A glutamate stood out at the modelled binding site on bacterial Endonuclease V, a charged side chain on a helical surface made largely of leucines and alanines. The binder was an antibody Fv. All structures and effects on binding described here were computed rather than measured.

Target sequence: MLVALDVDYRVQGASAAGVVFRHWTDAAPARTCGAWVAQVEPYEPGAFFRRELPCLLAVLAEVQAPLRTVIVDGYVWLGEGEPGLGAHLHRALGGQVPVVGVAKKPFRAAPAVPVVRGGSQQPLFVTAIGTDTQAAAAQVAAMHGPHRLPTLLKLADRACRDAPTP

Starting design: VH: QVQLVQSGAEVKKPGASVKVSCKVSGYNSILYITHWVRQAPGKGLEWMGGFSLVKNKAIYAQKFQGRVTMTEDTSTDTAYMELSSLRSEDTAVYYCATSPFSTRFSARFRPWGRGTLVTVSS VL: QSALTQPPSASGSPGQSVTISCTGTSSNIGNSKYVSWYQQHPGKAPKLMIYEVSKRPSGVPDRFSGSKSGNTASLTVSGLQAEDEADYYCSSDDSSTKTIVFGTGTKVTVL

Binder residues carry the prefix H: (heavy) or L: (light), target residues carry none, and numbering runs sequentially along each chain. Initially, that glutamate, Glu62, formed a salt bridge with H:Arg108, while the heavy-chain loops covered Leu57, Ala61 and Leu93. Each candidate was compared with the template, the best design up to that point.

The first candidate, H:Thr103Arg, replaced a CDR-H3 residue that grazed Val37, Gln39 and Pro54. The predicted verdict on binding was strongly unfavorable. The variant could not be placed reliably on the target, perhaps because a long, charged side chain fitted poorly beside Val37 and Pro54.

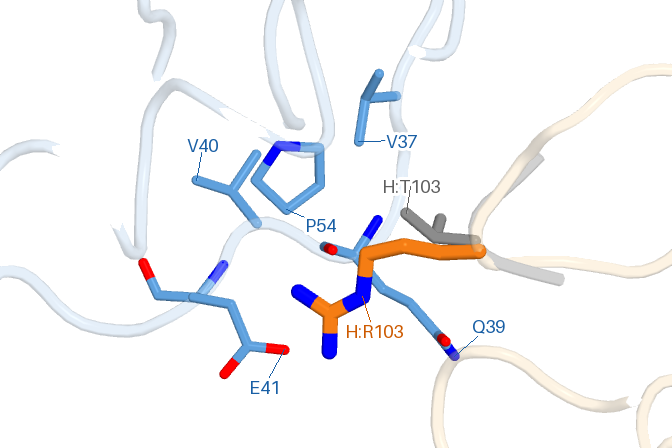
H:Thr103Arg, overlaid on the template pose near Val37, Gln39 and Pro54, with the old side chain gray, the new one orange and target residues blue. Throughout, dashed lines are the polar contacts of just the one model drawn; the text goes by what most predictions agree on, which may be fewer bonds.

H:Tyr32Trp enlarged a CDR-H1 aromatic that only brushed Gln64. Of the two designs, the template was predicted to bind far better. No dependable complex emerged; the bulkier indole may have crowded the interface or its own loop.

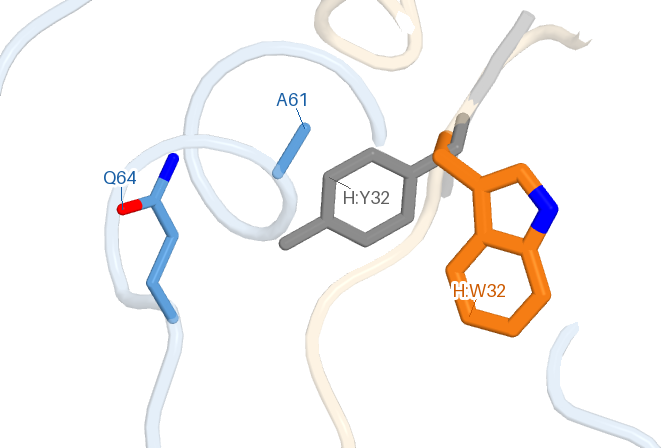
H:Tyr32Trp, overlaid on the template pose near Ala61 and Gln64.

H:Val54Leu + H:Arg108His altered both a CDR-H2 contact with Leu57 and the salt bridge to Glu62. Together they sharply reduced predicted binding, and left the pose uncertain. Histidine, shorter and mostly neutral, would be a poor partner for Glu62, although neither mutation was tested alone.

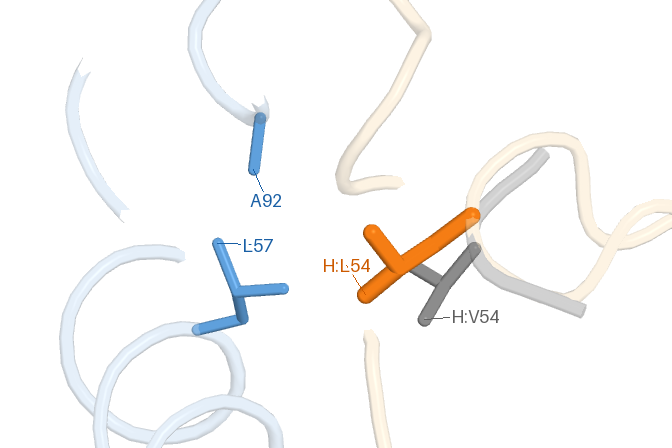
H:Val54Leu, overlaid on the template pose near Leu57 and Ala92.

H:Tyr27Ile changed a CDR-H1 residue with no stable contact to the target. The modelled interaction was strengthened, and this candidate became the template. The isoleucine also stayed clear of the target, and H:Ile30 lost its contact with Ala92. The contacts did not explain the gain, which may have reflected a change in loop shape.

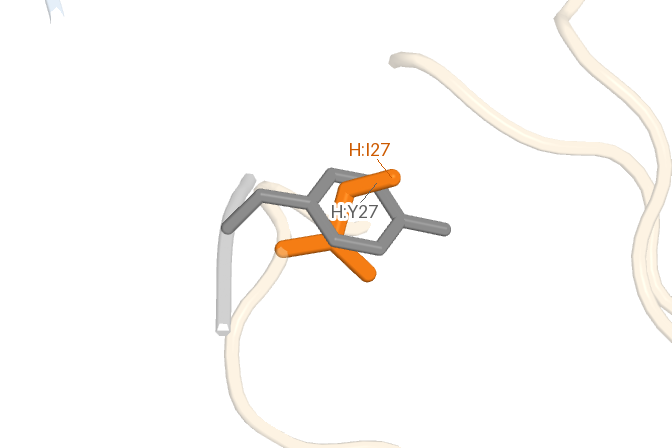
H:Tyr27Ile, with no target residue near enough to be drawn.

In H:Leu31Val + H:Thr103Ile, the original leucine lay against Leu57, Leu60, Ala61 and Leu93, and the threonine now rested on Val37. The computed result was strongly unfavorable, with no trustworthy pose. Valine may have been too short to span that hydrophobic patch, but the isoleucine could also have contributed.

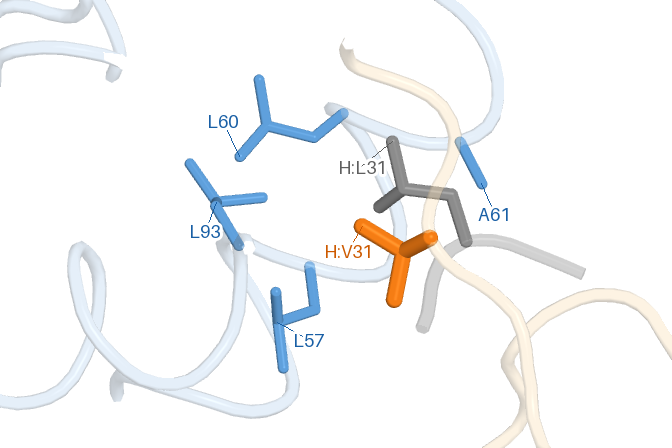
H:Leu31Val beside Leu57, Leu60, Ala61 and Leu93.

H:Ile30Leu + H:Pro100Thr replaced an isoleucine touching Leu57 and Leu93 and a proline touching Ala61. The template was by far the better predicted binder, and the variant's position was unresolved. Losing proline could have loosened CDR-H3, or leucine's different branching could have disturbed CDR-H1.

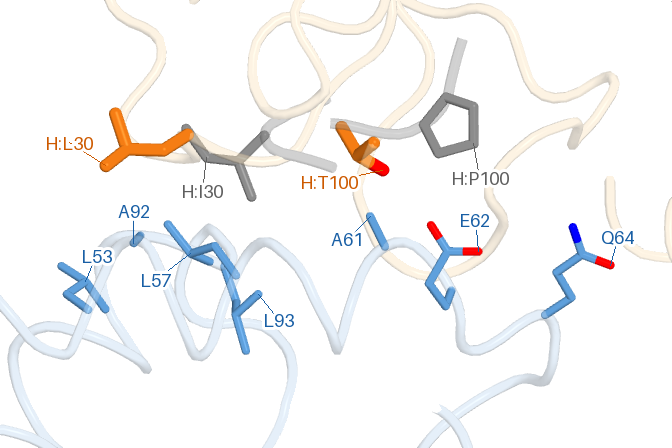
H:Ile30Leu + H:Pro100Thr near Leu57, Ala61 and Leu93.

H:Asn28Arg + H:Thr103Pro changed an asparagine that touched Leu93 and hydrogen-bonded to its backbone, along with the threonine at Val37. The pair greatly reduced predicted binding. Yet the new residues preserved all these interactions, and H:Ile30 regained Ala92. The contacts thus offered no explanation, though backbone strain from proline or an unwelcome positive charge was conceivable.

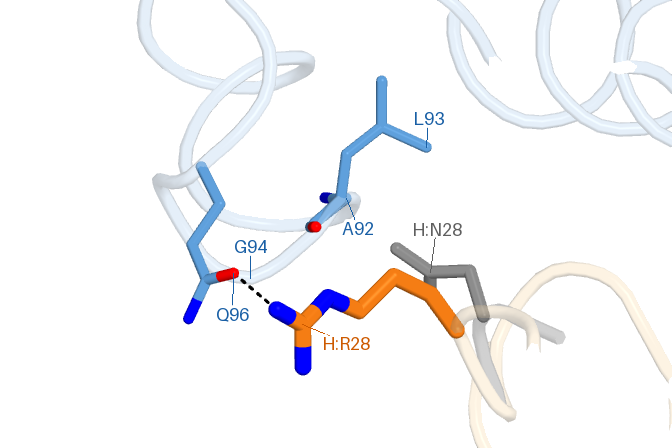
H:Asn28Arg near Ala92, Leu93 and Gln96.

H:Ile30Phe + H:Leu31Tyr put aromatic rings in place of two aliphatic residues that together covered Leu57, Leu60, Ala61 and Leu93. The modelled interaction was severely weakened, and no reliable arrangement was found. Two adjacent rings were probably too bulky for this closely fitting surface.

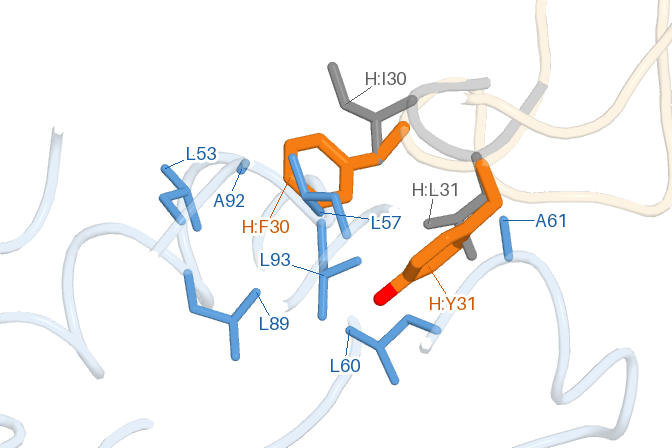
H:Ile30Phe + H:Leu31Tyr, overlaid on the template pose near Leu57, Leu60, Ala61 and Leu93.

H:Ile30Leu + H:Phe101Thr combined the earlier leucine mutation, beside Leu57 and Leu93, with removal of a ring lying on Leu57 and Ala58. The prediction was heavily against it, and the pose was doubtful. Threonine would cover much less of the helix, but H:Ile30Leu, now present in two poor candidates, may have shared responsibility.

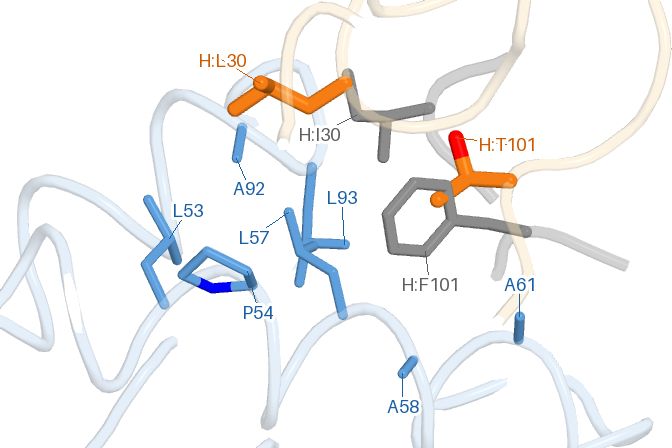
H:Ile30Leu + H:Phe101Thr near Pro54, Leu57, Ala58 and Leu93.

H:Asn28Leu + H:Phe101Tyr revisited the asparagine bonded to Leu93 and the ring over Leu57 and Ala58. Here the variant was the better predicted binder and became the template. Leucine gave up the hydrogen bond but still touched Leu93, while tyrosine retained both contacts of the ring. The hydrogen bond therefore appeared dispensable. Better nonpolar packing was a plausible benefit, although neither mutation could be credited separately.

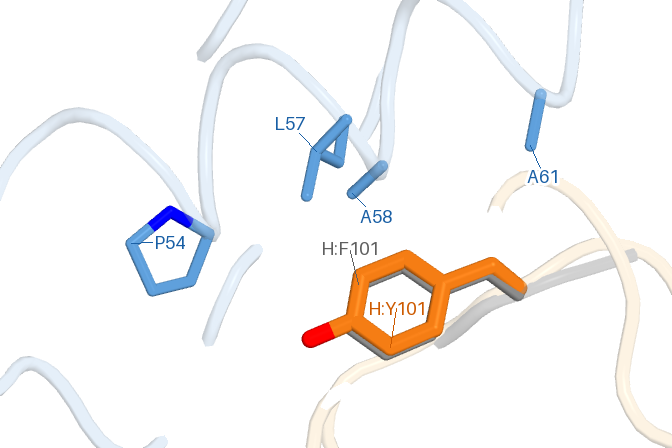
H:Phe101Tyr beside Pro54, Leu57, Ala58 and Ala61.

H:Lys55Glu + H:Arg104Glu reversed two positive charges, in CDR-H2 and CDR-H3, neither in steady contact with the target. The pair boosted predicted binding and was carried forward. H:Glu55 remained out of contact, and H:Glu104 just reached Gln39. So little direct contact suggested a longer-range electrostatic effect or altered loop conformation.

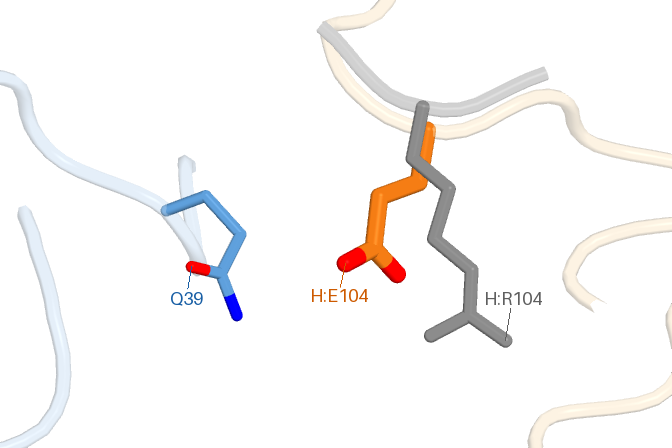
H:Arg104Glu near Gln39.

L:Ser32Thr added a methyl group to a CDR-L1 residue that did not consistently reach the target. The modelled interaction was essentially preserved, and the template was retained. Threonine made no lasting contact either. Neighboring L:Lys33 lost its contact with Pro166, which suggested that this contact contributed little.

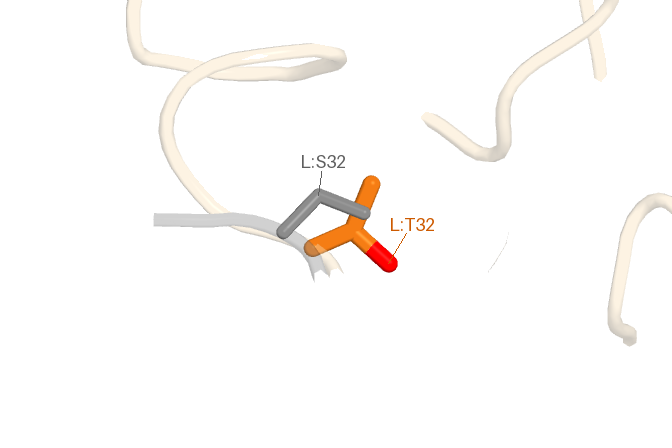
L:Ser32Thr, with no target residue within drawing range.

H:Thr103Val exchanged a hydroxyl for a methyl in the residue resting on Val37. The predicted effect was about neutral, so the threonine stayed. Valine kept the same contact. Given the earlier arginine result, compact size seemed to matter more here than the hydroxyl.

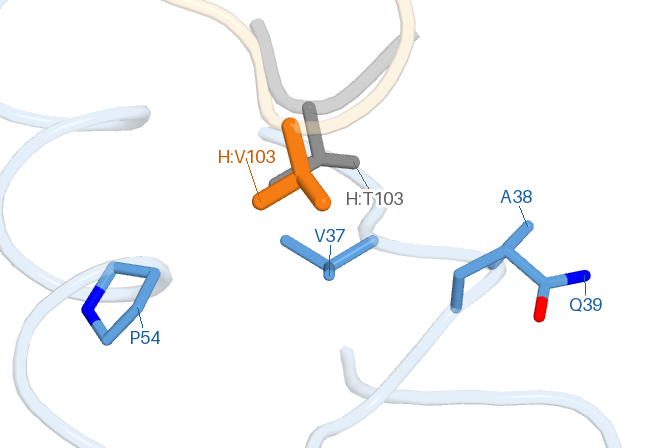
H:Thr103Val beside Val37, Gln39 and Pro54.

H:Ile30Ala shortened the side chain that lay against Leu57 and Leu93. The variant was predicted to bind better than the template and replaced it. Alanine only skimmed Leu57 and Ala92, but H:Leu28 gained a contact with Gln96, and H:Leu31 recovered one with Leu93 that had lapsed. The smaller residue probably let its neighbors settle against the target, consistent with the poor predictions for candidates carrying leucine or phenylalanine here.

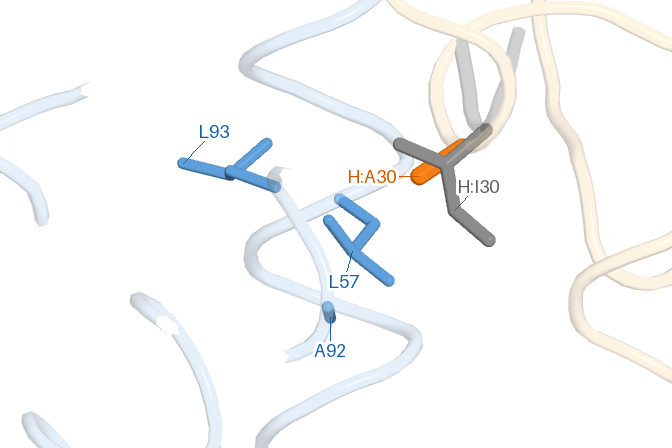
H:Ile30Ala near Leu57, Ala92 and Leu93.

The best design overall was thus H:Tyr27Ile + H:Asn28Leu + H:Ile30Ala + H:Lys55Glu + H:Phe101Tyr + H:Arg104Glu. It was predicted to bind far better than the starting design, with a confidently modelled interface.

Final design: VH: QVQLVQSGAEVKKPGASVKVSCKVSGILSALYITHWVRQAPGKGLEWMGGFSLVENKAIYAQKFQGRVTMTEDTSTDTAYMELSSLRSEDTAVYYCATSPYSTEFSARFRPWGRGTLVTVSS VL: QSALTQPPSASGSPGQSVTISCTGTSSNIGNSKYVSWYQQHPGKAPKLMIYEVSKRPSGVPDRFSGSKSGNTASLTVSGLQAEDEADYYCSSDDSSTKTIVFGTGTKVTVL

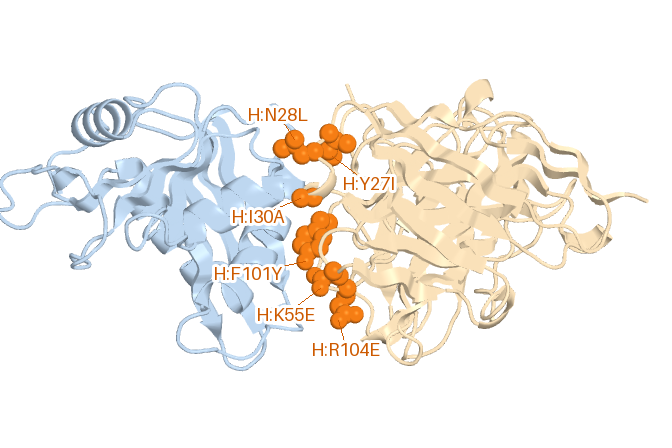
The final complex, with the target pale blue, the binder pale orange and side chains differing from the start shown as orange spheres.

Taken together, the predictions favored a close hydrophobic fit to the target's helices. H:Leu31 covered Leu60, Ala61 and Leu93, H:Leu28 met Leu93 and Gln96, and a small residue at H:30 appeared to leave room for both. An aromatic ring at H:101 spanned Pro54, Leu57 and Ala58, supported by H:Val54 on Leu57 and H:Pro100 on Ala61. Val37 accepted a compact threonine or valine at H:103, and Glu62 kept H:Arg108 as its partner, with the like charge of nearby L:Glu52 an untested liability. At the margins, isoleucine at H:27 and the glutamate pair at H:55 and H:104 were preferred.

The predictions argued against tryptophan at H:32 and arginine at H:103. Less certainly, since these mutations came in pairs, they also disfavored bulk at H:30, resizing H:Leu31, and losing the proline at H:100, the ring at H:101 or the salt bridge to Glu62.